A proline in a surface loop is the landmark of this site on bacterial 2-hydroxychromene-2-carboxylate isomerase: both the sheet and a helix of an 81-residue minibinder reach toward it. All structures and effects on binding described here come from computation, and none has been measured.

Target sequence: MSDRTTKRERDRERAPDNAASPITFYFDYISHNAYVAWHALRPIADRHEREVEATPVLFAALLDAHGSVGPAEIPAKTRWMIRDVARKAIDLGLPLAPPASHPFRPLVPLRATAWFDDRGERDLAVTALFAATWAHGLDVSDPAVVRQVLDEAGLDGEAAVRWSEQPEGKLRLRQDTEAAIARGVFGVPTMIADDRLFWGYDDLINLERYLRGDDPLERTELPSWRHVRPTAQRRR

Starting binder: MKYWILATKLGVYATPAGKKDGKIKFRVFDFEKGELIPFREFLKIMLRPSPGAFWKLVEVDSEEELIEEMKKAKEEYEKRQ

Predicted complex (target, then binder):
Amino acid sequence: MSDRTTKRERDRERAPDNAASPITFYFDYISHNAYVAWHALRPIADRHEREVEATPVLFAALLDAHGSVGPAEIPAKTRWMIRDVARKAIDLGLPLAPPASHPFRPLVPLRATAWFDDRGERDLAVTALFAATWAHGLDVSDPAVVRQVLDEAGLDGEAAVRWSEQPEGKLRLRQDTEAAIARGVFGVPTMIADDRLFWGYDDLINLERYLRGDDPLERTELPSWRHVRPTAQRRR
Amino acid sequence: MKYWILATKLGVYATPAGKKDGKIKFRVFDFEKGELIPFREFLKIMLRPSPGAFWKLVEVDSEEELIEEMKKAKEEYEKRQ
Repeated sequence: MSDRTTKRERDRERAPDNAASPITFYFDYISHNAYVAWHALRPIADRHEREVEATPVLFAALLDAHGSVGPAEIPAKTRWMIRDVARKAIDLGLPLAPPASHPFRPLVPLRATAWFDDRGERDLAVTALFAATWAHGLDVSDPAVVRQVLDEAGLDGEAAVRWSEQPEGKLRLRQDTEAAIARGVFGVPTMIADDRLFWGYDDLINLERYLRGDDPLERTELPSWRHVRPTAQRRR
Repeated sequence: MKYWILATKLGVYATPAGKKDGKIKFRVFDFEKGELIPFREFLKIMLRPSPGAFWKLVEVDSEEELIEEMKKAKEEYEKRQ
């Protein structure tokens, strides 16, 4: 019996009859865009009476599934991204500092986060570990750091880190990442509301348009593009 | 020592911006209360940013200098209203 699956189903059964499903927030701690999006999403969700379910996924696995490379491979793009995320953090009133390293290995903090089935506890874990990475510049690849951050947030960091090192914890992250890929997730952050996919901080404006009934795509039938093929070859 | 100062409509807060003596410090000073608050309370403030909130990184040599920087941040927030 999977305690994670059963607990998730029990939570749905307790919801009010008219409650909408939560907005699923797919993220990896390696993403500063996900850091700022996590905080920008909360007021949007609150205004529309939607809950948020944070689901950690492994960004490297999303890239591998699509034969992609990460943005850190292009120095000029990295310089632009730093300015872009800084504007967003300033607008939100969020601290932003360089991380201890980047890219870093996110496996322990991602797996440890999945231990917390209670949405309130998971929200605290996600907020604390994002802040540890992007505000405090701490090395969250280190299990001792992850344990301490979670403990200071009032959570059971020892249990979460221990579970993250077990086969069950490793499998959970893999399964959640594979399920996200099956839903069409190709990058982080991704917000899914009612099977509509919004990717990145900048797409949050469109998510809110959808939530308030103002999304033009809901009133328009799009022609199919599946017959459109690339005719250009980029590099060898 | 470096600190993040966050000025919000709820108050002004300071937290260390790194390690001290090789240890992670999660102390949060609340300027309005004149006392430390739990890190989890600071996380709640960060989760839902208020309009007009801002942060700044300062380096100070004493608690007195930190308090002065927090007072400046409070005055700056009030001017922006």

The proline is target P95, met at the outset by binder W4, M46 and W55. The binder's first helix lays L43 against target T127, A128 and A153, and L47 against target W38 and R42. On its third strand, I24 and F26 cover a patch around target L138 and Q148. Each design is compared with the incumbent, the best sequence up to that point.

## Design 1: position 17

With A17->P, the modelled interaction gets stronger. The alanine, on the binder's second strand, only grazes target H136, and the proline has no steady partner. The gains appear on the next strand: binder I24 meets target V149, binder F26 meets target H136, and binder K25 forms a salt bridge with target E152. Proline's restricted backbone may help position this part of the sheet. P17 is carried forward.

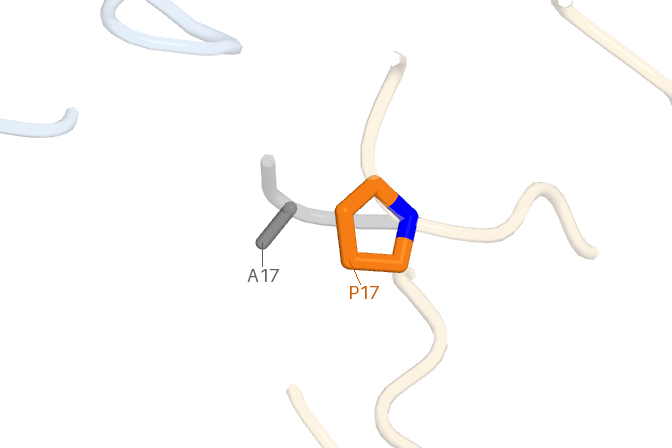
A17->P, with the old side chain gray and the new one orange; target residues, blue in these close-ups, are too distant to appear here. These views use one predicted model apiece and draw its polar contacts as dashes; the text counts only contacts that most of the models share.

## Design 2: positions 48 and 53

The pair R48->N/A53->S is predicted to be damaging. Binder R48, in the loop after the first helix, rests against target D46 and forms a salt bridge with it, although it also lies near the positive charge of target R42. The shorter, neutral asparagine holds no lasting contact, and the backbone hydrogen bond from binder L47 to target H39 disappears. Binder position 53 merely trades light touches on target I90 and G93 for one on L92. The lost salt bridge is a plausible cause, but the substitutions are not separated. Neither is kept.

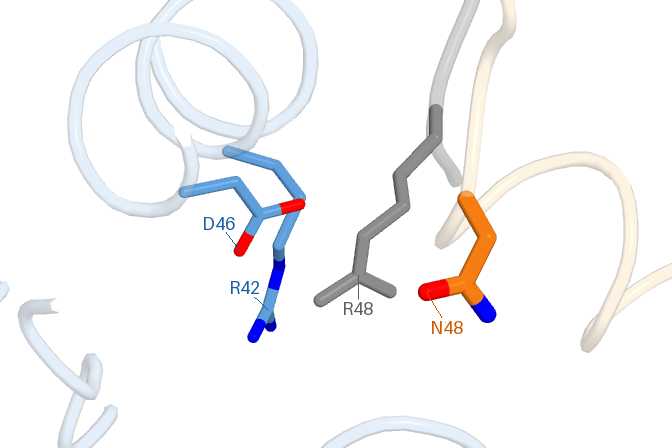
R48->N beside target R42 and D46.

## Design 3: position 4

W4->Y raises predicted affinity. In the incumbent, this first-strand tryptophan packs only against target P95. Tyrosine retains that contact, adds target A135 and H136, and hydrogen bonds to the A135 backbone. A smaller ring with a polar tip seems to fit this space better than the indole. Y4 joins the incumbent.

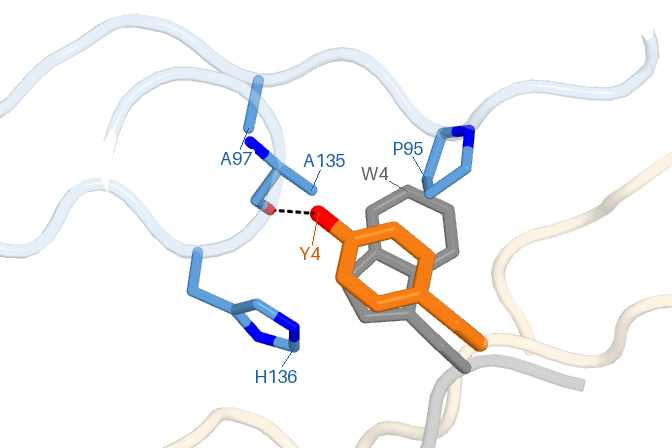
W4->Y among target P95, A97, A135 and H136.

## Design 4: position 49

After P49->F, the modelled interaction gets weaker. The binder's loop proline nestles against target H39, P43 and L92, whereas phenylalanine finds no stable place. Nearby, binder L47 gains target D123 but loses its backbone hydrogen bond to H39, while binder M46 and R48 stop packing against target P95 and D46, respectively. Proline probably supplies both a compact surface and a loop shape that supports its neighbours. The incumbent stands.

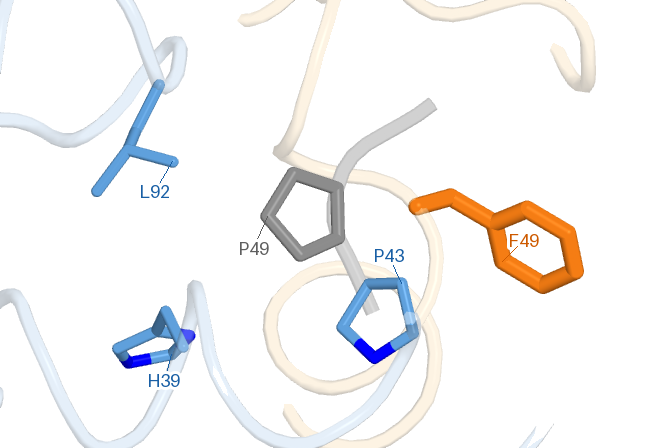
P49->F with target H39, P43 and L92.

## Design 5: positions 46, 53 and 55

Together, M46->L/A53->S/W55->A are predicted to be advantageous. On the binder's helix, L46 preserves methionine's backbone hydrogen bond to target H39 and its packing against H39 and P95, but not A131. Binder S53 skims the target much as alanine does. On the binder's fifth strand, A55 still meets target L94 and P95, while giving up G93 and a hydrogen bond to the L94 backbone.

Binder Y4 also loses packing against target A135 and H136, and binder G18 loses a backbone hydrogen bond to H136. These losses do not explain the gain, and no single substitution can take the credit. All three are carried forward.

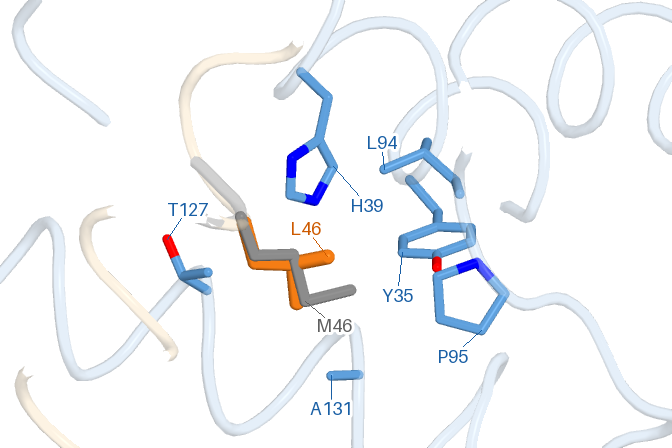
M46->L surrounded by target Y35, H39, L94, P95, T127 and A131.

## Design 6: position 49

When P49->F is made in this new incumbent, predicted affinity is far lower. The phenyl ring lies against target L92 and L94, abandoning proline's contacts with H39 and P43. Binder L47 again loses its hydrogen bond to target H39, and binder R48 its packing against target D46. New hydrogen bonds from binder R40 and A55 to the target backbone at A153 and G93 evidently cannot compensate. P49 stays.

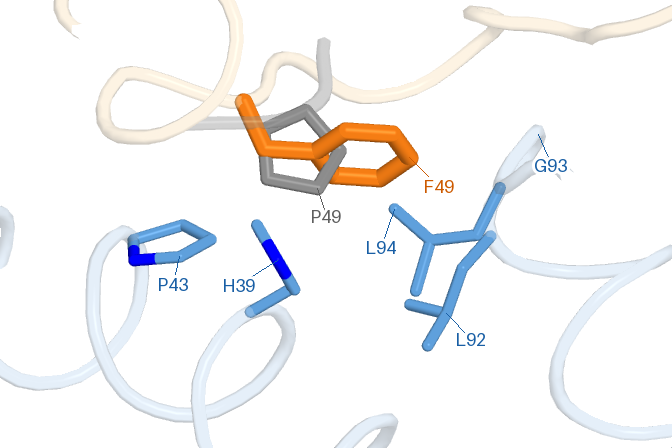
P49->F near target H39, P43, L92, G93 and L94.

## Design 7: position 54

F54->L is predicted to be tolerated, with essentially no change. Either side chain at this fifth-strand position only brushes target G93, so the aromatic ring appears to offer the interface little. The substitution is not adopted here.

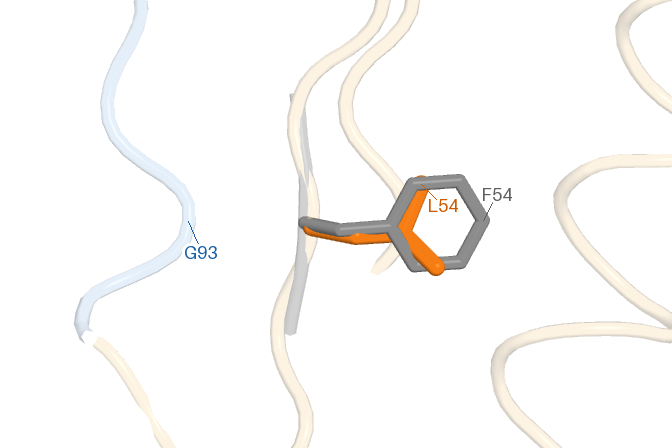
F54->L next to target G93.

## Design 8: positions 19, 42 and 49

K19->T/F42->Y/P49->F weakens the modelled interaction. On the binder's second strand, the long K19 side chain leans on target L138, which threonine scarcely reaches. Binder Y42 gains a faint touch on target P95. Binder F49 retains target P43 and L92 but loses H39, which also loses its packing with binder L46 and its hydrogen bond with binder L47. The earlier single substitutions make F49 the likeliest cause, though the others may contribute. The incumbent is unchanged.

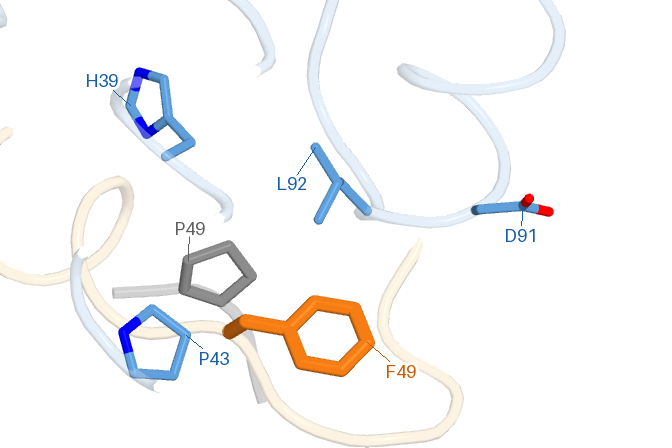
P49->F alongside target H39, P43, D91 and L92.

## Design 9: positions 39, 40 and 55

The combination F39->L/R40->K/A55->R is predicted to be severely damaging. In the incumbent, the binder's helix sets F39 against target E152 and R40 against target L124 and A153, while binder A55 sits on target L94 and P95. The variant cannot be placed reliably on the target, so its contacts are unknown. A long, charged arginine might crowd the nonpolar loop, or the helix might lose useful packing, but both ideas are conjecture. All three are discarded.

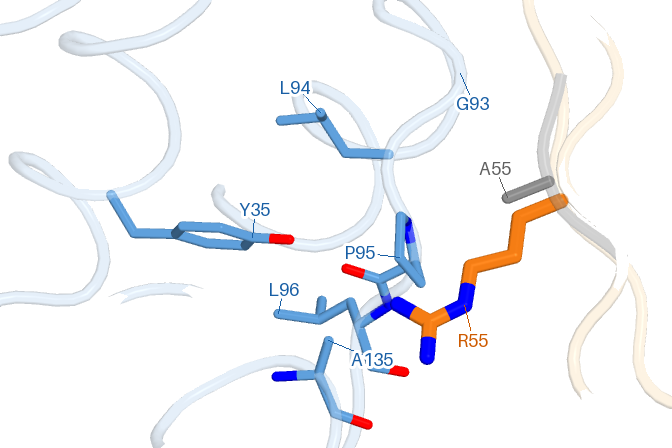
A55->R, with the variant laid onto the incumbent's pose, among target Y35, G93, L94, P95, L96 and A135.

## Design 10: positions 49 and 57

With P49->F/L57->M, the modelled interaction gets much weaker. Neither residue at binder position 57, on the fifth strand, engages the target consistently. Binder F49 exchanges target H39, P43 and L92 for L94 alone. The changes at binder L47, R48 and A55 repeat those of design 6, and binder L43 also leaves target L124. That resemblance suggests that phenylalanine accounts for most of the harm. Neither substitution is retained.

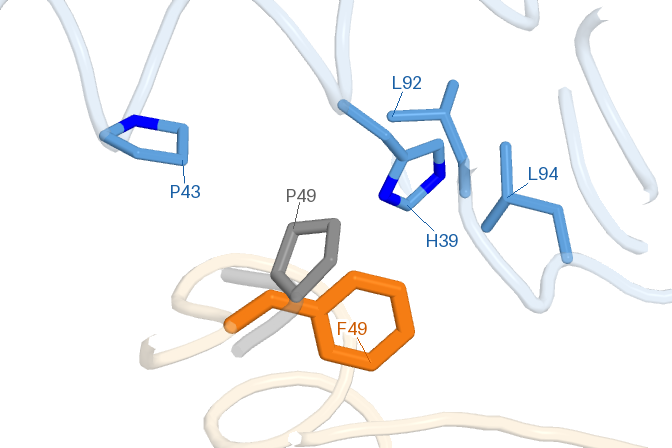
P49->F shown with target H39, P43, L92 and L94.

## Design 11: position 4

Y4->P lowers predicted affinity. Tyrosine packs against target P95 and hydrogen bonds to the backbone of target A135, whereas proline makes only glancing contact with P95 and H136. Proline also lacks a backbone amide hydrogen and often disrupts strand pairing, so the cost may lie in the binder's sheet as well as in the missing contacts. The incumbent keeps Y4.

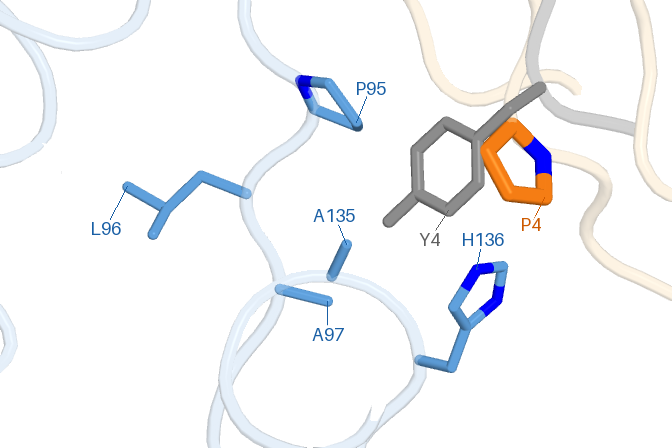
Y4->P facing target P95, L96, A97, A135 and H136.

## Design 12: positions 42 and 54

For F42->Y/F54->L, predicted affinity is higher. On the binder's helix, F42 has no regular target partner, and tyrosine just reaches target P95. Binder position 54 still only brushes target G93. Since F54->L alone is neutral in this same incumbent, the gain probably comes from Y42 or from the pairing, though such faint contacts do not reveal how. Both substitutions enter the incumbent.

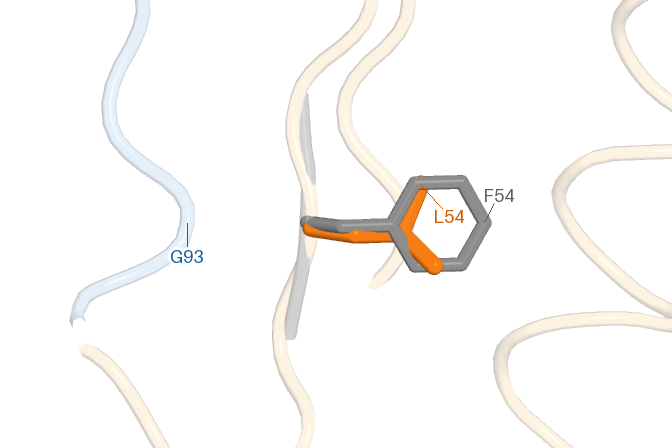
F54->L with target G93 in view.

## Design 13: positions 26 and 55

F26->M/A55->W makes the modelled interaction far weaker. On the binder's third strand, M26 keeps phenylalanine's packing against target H136 and E152 but loses the backbone hydrogen bond to E152. Binder W55 adds target L96 to L94 and P95. Elsewhere, binder Y4 gains target A97 and binder T15 gains target H136, while binder P49 loses target P43.

Flexible methionine may brace the strand less well than a ring, or tryptophan may shift the binder's seating. The two cannot be separated here, but added contacts clearly do not guarantee a better prediction. The pair is dropped.

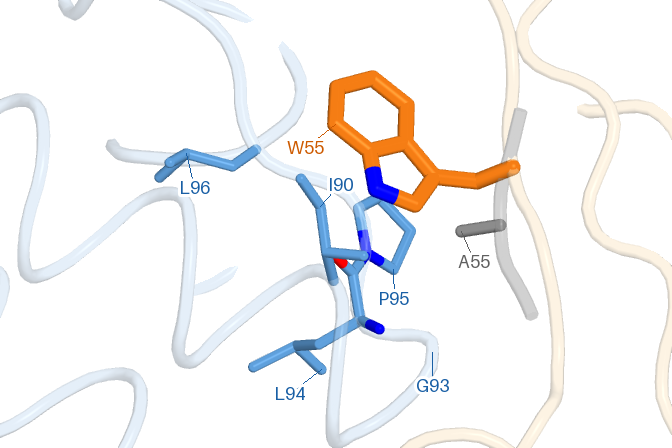
A55->W against target I90, G93, L94, P95 and L96.

## Design 14: positions 4 and 16

The substitutions Y4->A/P16->A are predicted to be advantageous. Binder A4 still packs against target P95, without tyrosine's hydrogen bonds to the target backbone at L96 and A135. Binder position 16, on the second strand, grazes target H136 before and after. Around it, binder T15 and P17 settle onto H136, and P17 also reaches target L138, as binder I24 withdraws from target L138 and V149.

Removing a bulky ring, a backbone constraint or both may let the second strand lie closer to the target. The result also suggests that design 11 suffers more from introducing proline than from removing tyrosine. Both alanines are carried forward.

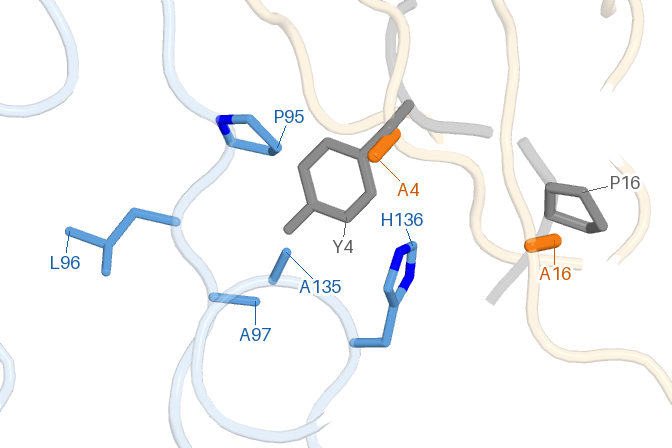
Y4->A/P16->A with target P95, L96, A97, A135 and H136.

## Design 15: position 57

L57->I leaves predicted affinity about the same. Binder L57 now rests on target A97, and isoleucine touches L96 as well, while binder F26 loses target V149. The changes may offset one another, or either aliphatic shape may simply suffice. The incumbent retains leucine.

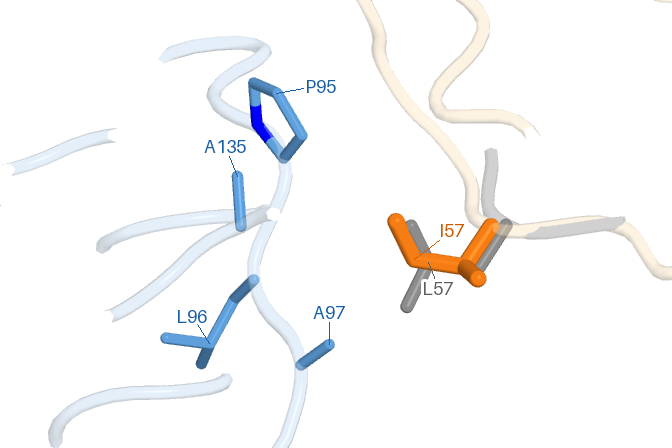
L57->I beside target P95, L96, A97 and A135.

## Design 16: positions 17, 46 and 49

With P17->Q/L46->M/P49->A, predicted affinity is lower. Binder Q17 maintains contact with target H136 and L138, and binder M46 swaps target T127 for A131 while holding H39 and P95. Binder A49, however, keeps none of proline's contacts. Binder L47 loses its hydrogen bond to target H39, and binder R48 and K23 lose packing against target D46 and Q148, respectively.

In return, binder S50 packs against target L92 and hydrogen bonds to its backbone, and binder I24 regains target L138. The echo of the F49 designs points to the missing P49, although A49 is never tested alone. The incumbent remains.

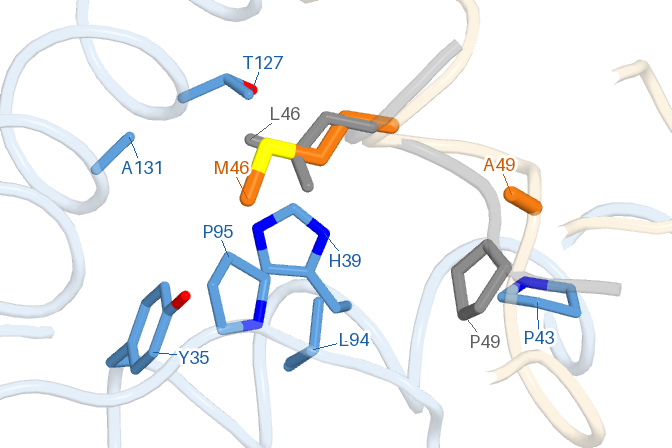
L46->M/P49->A amid target Y35, H39, P43, L94, P95, T127 and A131.

## The resulting binder

Design 14 is the best overall, with a confidently modelled interface and a predicted affinity far above that of the starting binder.

Final sequence: MKYAILATKLGVYATAPGKKDGKIKFRVFDFEKGELIPFREYLKILLRPSPGSLAKLVEVDSEEELIEEMKKAKEEYEKRQ

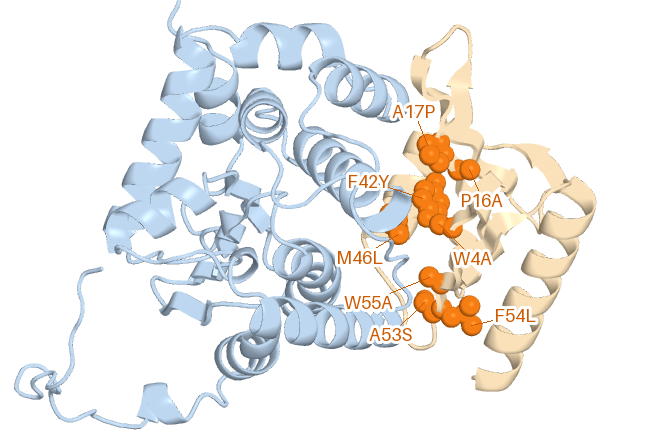
The whole final complex, with the target pale blue, the binder pale orange and side chains that differ from the start as orange spheres.

## What this target wants

The predictions favor a binder helix with aliphatic side chains at 43, 46 and 47, covering target W38, H39, P95 and the stretch from L124 to A128. In the following loop they favor R48, paired with target D46, and above all P49. Every design that replaces this proline fares worse and loses the backbone hydrogen bond from binder L47 to target H39.

Across the site, the favored binder sets T15 and P17 against target H136, nonpolar I24 against target V145 and Q148, and positive K25 and aromatic F26 against target E152. Binder F26, F39 and R40 are prudent to keep, though they are only ever changed in combinations.

Beside target P95, alanine suffices at binder positions 4 and 55, and Y42 is favored in the company of L54. Binder positions 54 and 57 tolerate conservative hydrophobic changes. The predictions argue against proline at 4 and phenylalanine at 49 and, less certainly, against asparagine at 48 or a bulky side chain at 55.